The target was an ArsR family transcriptional regulator from the TACK group.

Target sequence: MSNSFLENPENEIEVLMGDIVRVLGLLLGRLWLSELCSEVSAFRTSLGRPQDFSEKDLKNAIKRLEDLKIVSVEEGLRATFGAPEQDFLVGLNVAVPIIEFLSKDEDVKRYRLLLKGS

Starting nanobody, numbered sequentially along the chain: QVQLVESGGGLVQPGGSLRLSCAASRSILRFSRTGWYRQAPGKERESVASHTPFGLKEYADSVKGRFTISRDNAKNTVYLQMNSLKPEDTAVYYCTTREYPTGLVSWGQGTQVTVSS

In silico complex, binder last:
């Protein structure tokens, strides 16, 4: 359906939706919900846009992405140092329009340039 | 499984410093949460510090301000700079990674850090 939130977000939830797609794309498509929260925060900080968001807003953004079929969400057990922990695995559904967007996206390009400096 | 080899441990006086290194056998740090755990005799392993692919650093309260985690992605190496060491920091320190795409968890064999007068 529409992916306009990637280029022209209309509100903070749509900005967050775009960040989720970019983070998933950069990290090879799948992250647990707990990890995704951490990585979206780190992504924003690395790009000089440290904007806080709640777990509730993150879940709302994920739900909208799931409704658009851009991501899939599965309950599962995440490996830890100790016992496995219950979590939700969020996976990017691979589609040509998403791949093409990510290949040309300015935030993705900026982040990759920052990695070269490390 | 990736192989992780720790180094840099040793005997140091209180107030001293050590730098631990953890070399990974293949290029995975850009896609892995990497961290340091420690285990003192008779105690359970505890998290010390972690570093995510996008640069988030997390520390246990007991080491915050004294320890710094960093990495060099080109060398597949993670570091733990330990300053102002205390006897309570005495433990075996383990490097660990969890690869995001696969969920695969790997551990090193550990390196001993001893802080003693």

All structures and binding outcomes described here were predicted by computation, and none was measured.

## Mutant 1: Pro101→Val

Pro101, in the binder's CDR3 loop, rested against target Leu28. With valine there, the mutant came out behind the starting design in the prediction and was discarded. No reliable binding pose emerged, perhaps because the rigid proline ring had helped shape the loop.

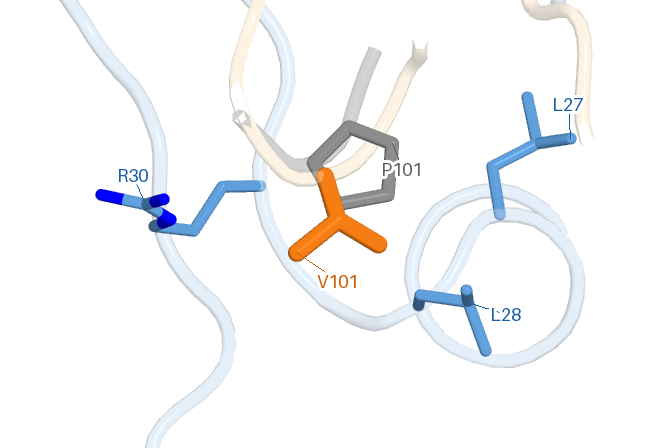
Pro101→Val laid onto the earlier pose, with the old side chain gray, the new one orange, and target Leu27, Leu28 and Arg30 blue. Only one of the repeated predictions is pictured each time, with dashes for its possible hydrogen bonds; the text goes by what most predictions agree on, which may be fewer bonds.

## Mutant 2: Thr52→Glu

Thr52 in CDR2 touched target Glu39 and formed a hydrogen bond with it. Glutamate put the design behind the running best, with its placement uncertain. The mutation probably traded a hydrogen-bond donor for repulsion between two negative charges.

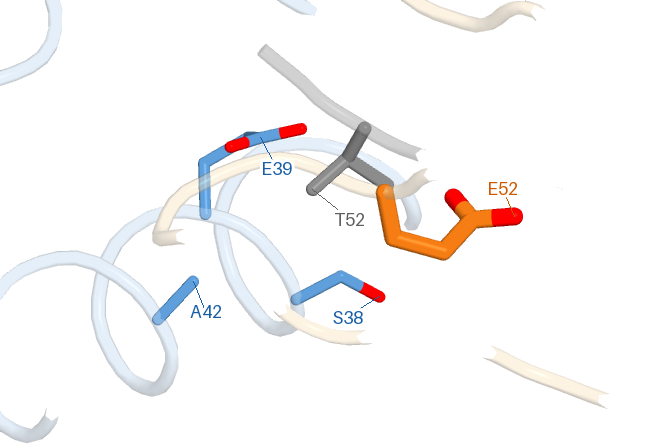
Thr52→Glu laid onto the earlier pose, with target Ser38, Glu39 and Ala42.

## Mutant 3: Phe54→Val

Phe54 in CDR2 nestled among target Val23, Leu26, Leu27, Glu39, Ala42, Phe43 and Tyr111, its backbone hydrogen-bonded to Glu39. The valine mutant came out behind and could not be placed with confidence. Valine was probably too small to fill this largely hydrophobic pocket.

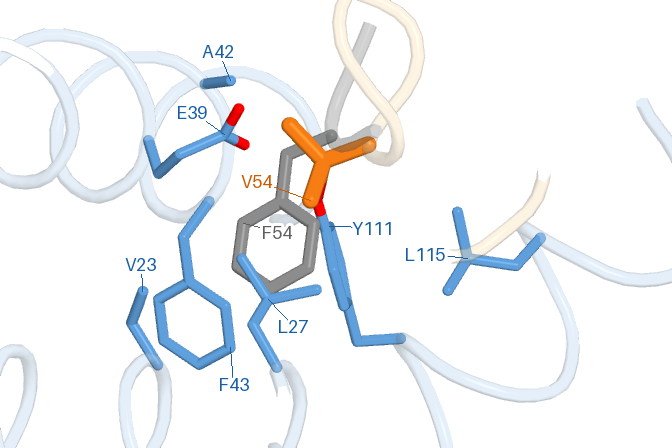
Phe54→Val with target Val23, Leu27, Phe43 and Tyr111.

## Mutant 4: Phe31→Tyr

Phe31 in CDR1 lay against target Leu27 and Leu28. Tyrosine, which adds a hydroxyl to the ring, finished about level with the running best and was not kept. It retained only the Leu28 contact, while binder Arg30 gained a hydrogen bond to the backbone of target Leu115. Loss and gain may have canceled.

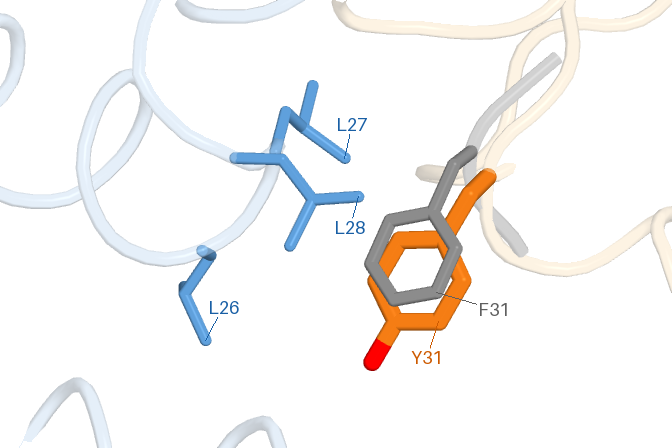
Phe31→Tyr with target Leu26, Leu27 and Leu28.

## Mutant 5: Pro101→Ala

Alanine replaced the CDR3 proline that touched target Leu28. The prediction put this mutant behind, without a dependable pose. Since neither a small nor a branched side chain could stand in for proline, its constraint on the backbone probably mattered.

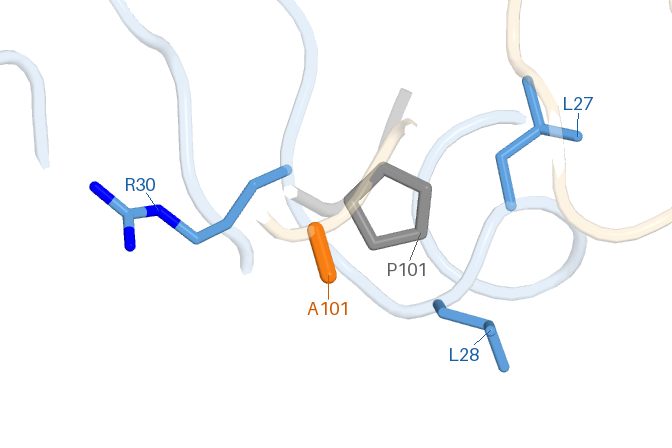
Pro101→Ala with target Leu27, Leu28 and Arg30.

## Mutant 6: Phe54→Ile

Binder Phe54, seated in the target's hydrophobic pocket, became isoleucine. The mutant came out behind, and its binding mode was unresolved. Together with the valine result, this suggested that the pocket suited a broad aromatic ring better than a branched aliphatic group.

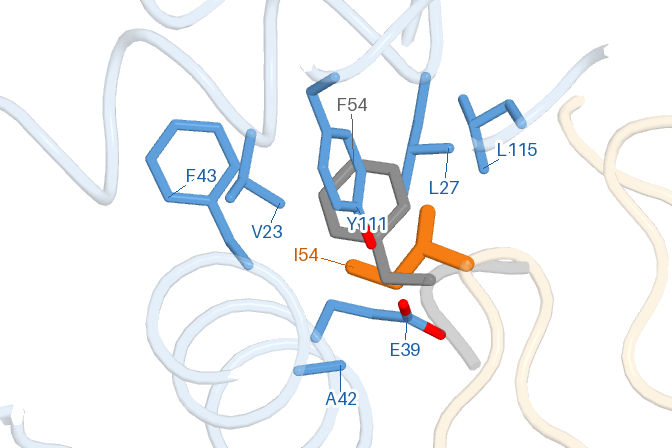
Phe54→Ile with target Val23, Leu27, Phe43 and Tyr111.

## Mutant 7: Gly103→Phe

Gly103 in CDR3 only grazed target Ala79. With phenylalanine there, the design came out far ahead in the prediction and became the running best.

The new ring lay against target Arg30, Trp32 and Leu89, probably burying surface that glycine had left uncovered. Elsewhere, binder Arg30 reached target Leu115, and binder Phe31 lost target Leu27. Binder Tyr100 moved its hydrogen bond from target Glu39 to Glu35, against which it no longer packed.

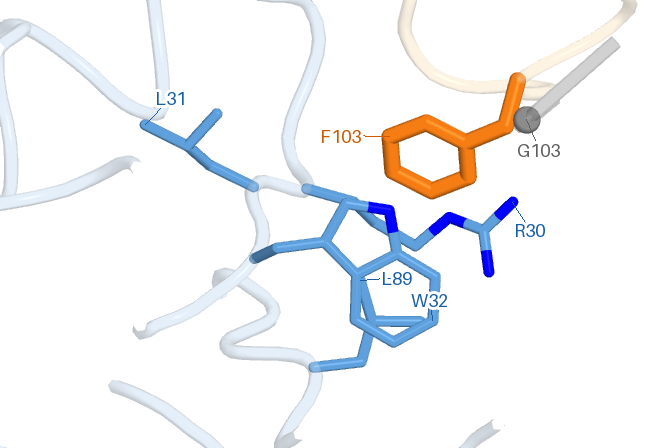
Gly103→Phe with target Arg30, Leu31, Trp32 and Leu89.

## Mutant 8: Pro53→Tyr and Leu104→Phe

Pro53 in CDR2 touched target Leu27 and hydrogen-bonded through its backbone to target Tyr111, whereas Leu104 in CDR3 had no consistent partner. The double mutant fell far behind the running best.

Tyr53 kept only the Leu27 contact, and Phe104 found none. Contacts appeared at target Ala79 and Phe81, but binder Phe31 lost target Leu28, and the hydrogen bonds from binder Thr52 and Pro101 to target Glu39 and Arg30, respectively, disappeared. Either mutation could have been responsible.

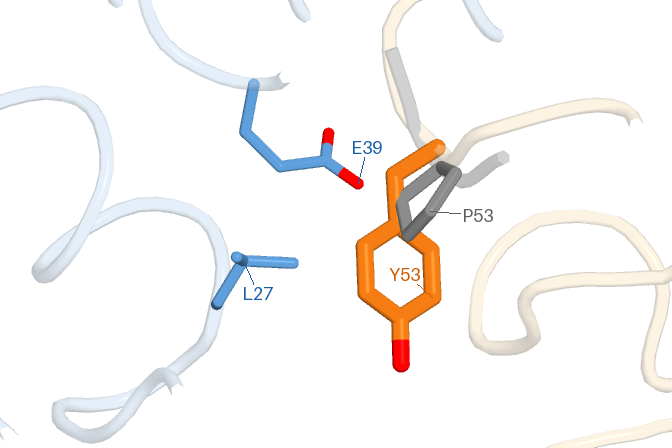
Pro53→Tyr with target Leu27 and Glu39.

## Mutant 9: Pro53→Tyr

Here the only change was tyrosine in place of binder Pro53, beside target Leu27 and Tyr111. This mutant came out far behind, with no trustworthy pose. Tyrosine alone was therefore enough to do harm in this background, possibly because its bulky ring lacked room.

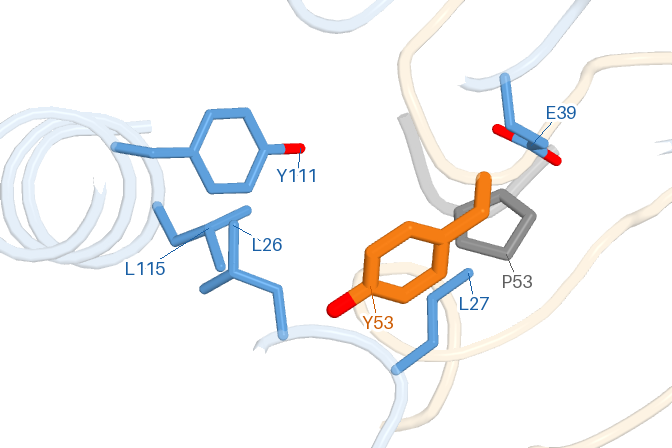
Pro53→Tyr with target Leu26, Leu27, Glu39, Tyr111 and Leu115.

## Mutant 10: Thr96→Leu

Thr96, at the base of CDR3, made only glancing contact with target Phe81. Leucine left the design far behind in the prediction, with its orientation uncertain. The loss of so slight a contact did not explain the result.

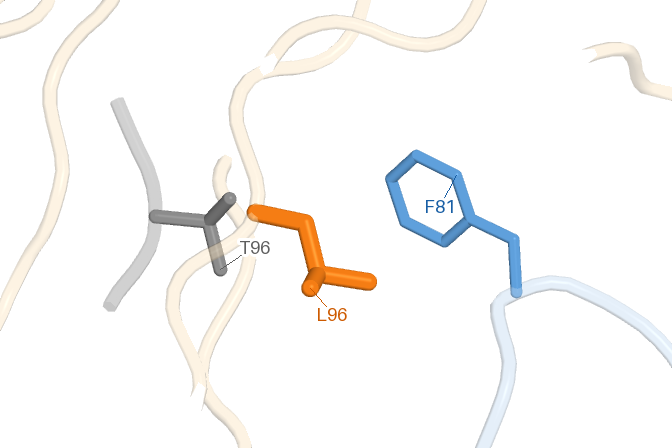
Thr96→Leu with target Phe81.

## Mutant 11: Arg98→Leu

Arg98 in CDR3 formed a salt bridge with target Glu35 but also sat near the positively charged target Arg78. The leucine mutant finished far behind and had no reliable pose. Losing the salt bridge apparently outweighed any relief from repulsion.

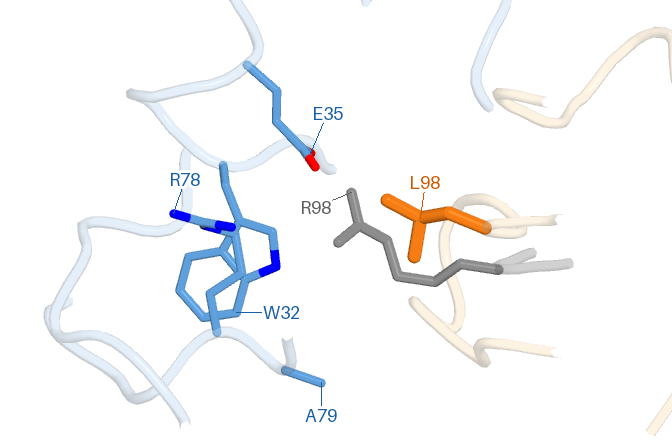
Arg98→Leu with target Trp32, Glu35, Arg78 and Ala79.

## Mutant 12: Arg98→Thr

Threonine, small and polar, replaced the same binder arginine opposite target Glu35. This design came out far behind and could not be confidently positioned. Polarity alone seemed a poor substitute for arginine's reach and charge.

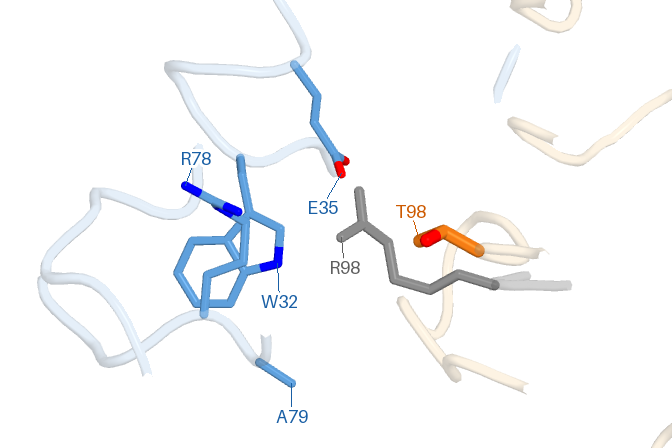
Arg98→Thr with target Trp32, Glu35, Arg78 and Ala79.

## Mutant 13: Pro53→Tyr and Tyr100→Ser

Binder Pro53 contacted target Leu27 and Tyr111, while Tyr100 in CDR3 touched target Leu27 and Leu31 and hydrogen-bonded to Glu35. Together, the mutations came out ahead in the prediction, and both were carried forward.

Tyr53 now lay against target Leu27, Leu31 and Glu39, its backbone hydrogen-bonded to Glu39. Ser100 touched target Leu27 and hydrogen-bonded to the backbones of target Leu27 and Arg30. Because Tyr53 had done badly with Tyr100 present, the smaller serine probably freed space for it. Serine was never tested alone.

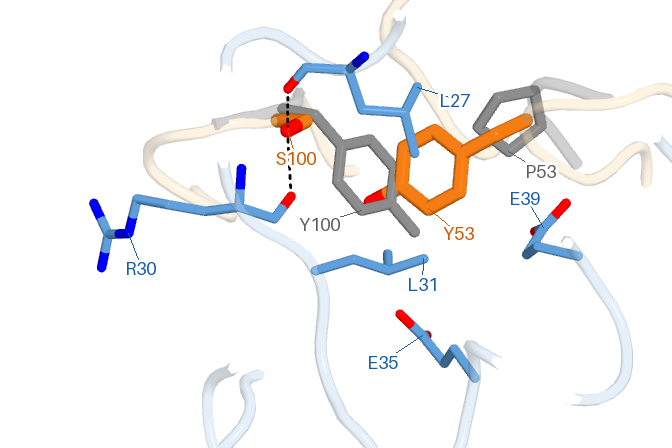
Pro53→Tyr and Tyr100→Ser with target Leu27, Arg30, Leu31, Glu35 and Glu39.

## Mutant 14: Leu104→Phe

Binder Leu104 still had no lasting contact with the target. Phenylalanine there put the mutant far behind the new running best.

The ring merely brushed target Ala79, but other contacts shifted. Binder Arg33 exchanged a salt bridge with target Glu35 for a hydrogen bond to Ser38, and binder Thr52 lost its hydrogen bond to target Glu39. CDR3 gained contacts with target Trp32 and Leu89 while its Pro101 left target Leu28. The harm thus appeared to be indirect.

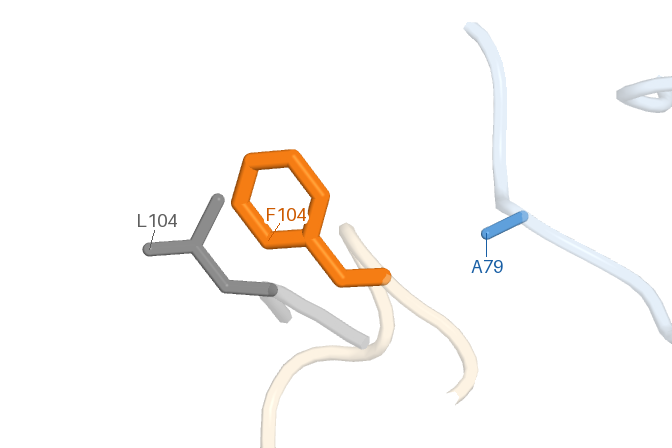
Leu104→Phe with target Ala79.

## Mutant 15: Phe103→Gly

Binder Phe103, which covered target Arg30, Leu31, Trp32 and Leu89, was returned to glycine. The reversion came out far behind. Glycine scarcely reached target Ala79, and binder Pro101 lost its contact with target Leu28 and its hydrogen bond to target Arg30. New contacts at target Leu31 and Phe81 evidently did not compensate, supporting a role for the ring as an anchor.

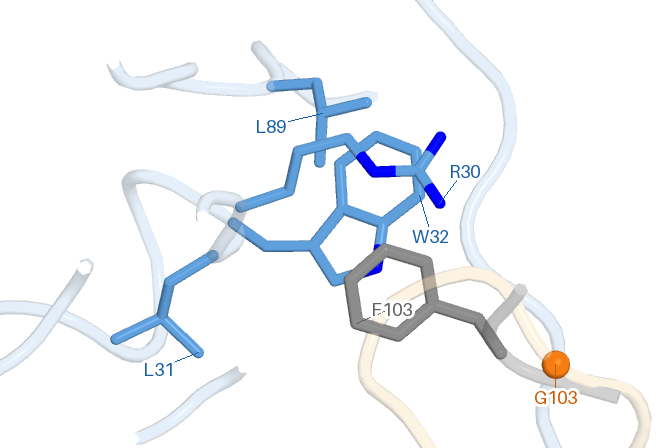
Phe103→Gly with target Arg30, Leu31, Trp32 and Leu89.

## Mutant 16: Glu58→Pro

Glu58 in CDR2 made no persistent contact with the target. The proline mutant came out ahead in the prediction and became the running best. Proline made no such contact either, so direct interactions did not explain the gain. A stiffer backbone or the removal of a negative charge may have helped.

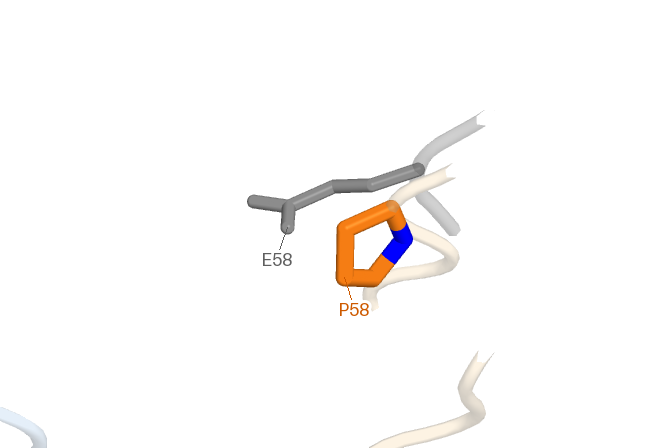
Glu58→Pro, with no target residue near enough to be drawn.

## Mutant 17: Thr52→Ala and Ser100→Pro

In the running best, binder Thr52 still hydrogen-bonded to target Glu39, while binder Ser100 now only skimmed target Leu27 and Leu28. Changing both left the design far behind, without a credible pose. Alanine removed the bonding hydroxyl, and proline may have strained CDR3, but their effects could not be separated.

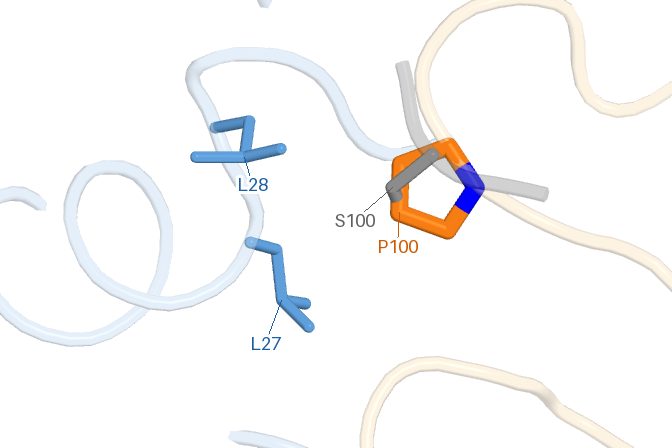
Ser100→Pro with target Leu27 and Leu28.

## Mutant 18: Tyr53→Gln and Arg98→Lys

Binder Tyr53 now touched target Leu26, Leu27 and Leu115, with hydrogen bonds to the Leu26 backbone and to Glu39. Binder Arg98 retained its salt bridge with target Glu35. The double mutant came out far behind, and its placement was uncertain. Glutamine lacked the aromatic surface, and lysine kept the charge with a different geometry, so either or both might have been responsible.

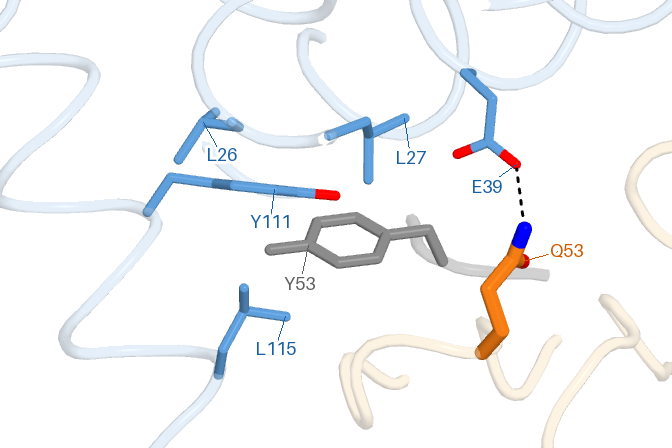
Tyr53→Gln with target Leu26, Leu27, Glu39, Tyr111 and Leu115.

## What the predictions favored

The best design overall was mutant 16, which carried Pro53→Tyr, Glu58→Pro, Tyr100→Ser and Gly103→Phe. It came out far ahead of the starting nanobody in the prediction, with a confidently modelled interface.

Final sequence: QVQLVESGGGLVQPGGSLRLSCAASRSILRFSRTGWYRQAPGKERESVASHTYFGLKPYADSVKGRFTISRDNAKNTVYLQMNSLKPEDTAVYYCTTRESPTFLVSWGQGTQVTVSS

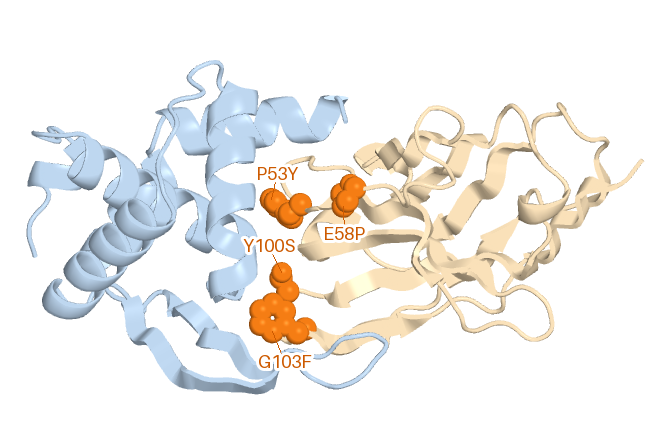
The final complex, with the target pale blue, the binder pale orange and the side chains that differ from the start as orange spheres.

The predictions favored a binder with aromatic anchors: Phe54 in the pocket lined by target Val23, Leu27, Phe43 and Tyr111, and Phe103 against target Arg30, Leu31, Trp32 and Leu89. Target Glu39 was best served by the hydroxyl of binder Thr52, and target Glu35 by the long, positive side chain of binder Arg98. Proline was preferred at binder positions 58 and 101, and tyrosine at 53 helped only when paired with the small serine at 100. Framework residues Tyr37, Arg45 and Trp107 surrounded target Phe81, although none was varied.

The changes to avoid in the binder, by the same predictions, were a negative charge at 52, smaller aliphatic residues at 54, neutral residues at 98 and loss of the ring at 101 or 103. Added bulk at 96 or 104 was also disfavored, even though those positions hardly met the target.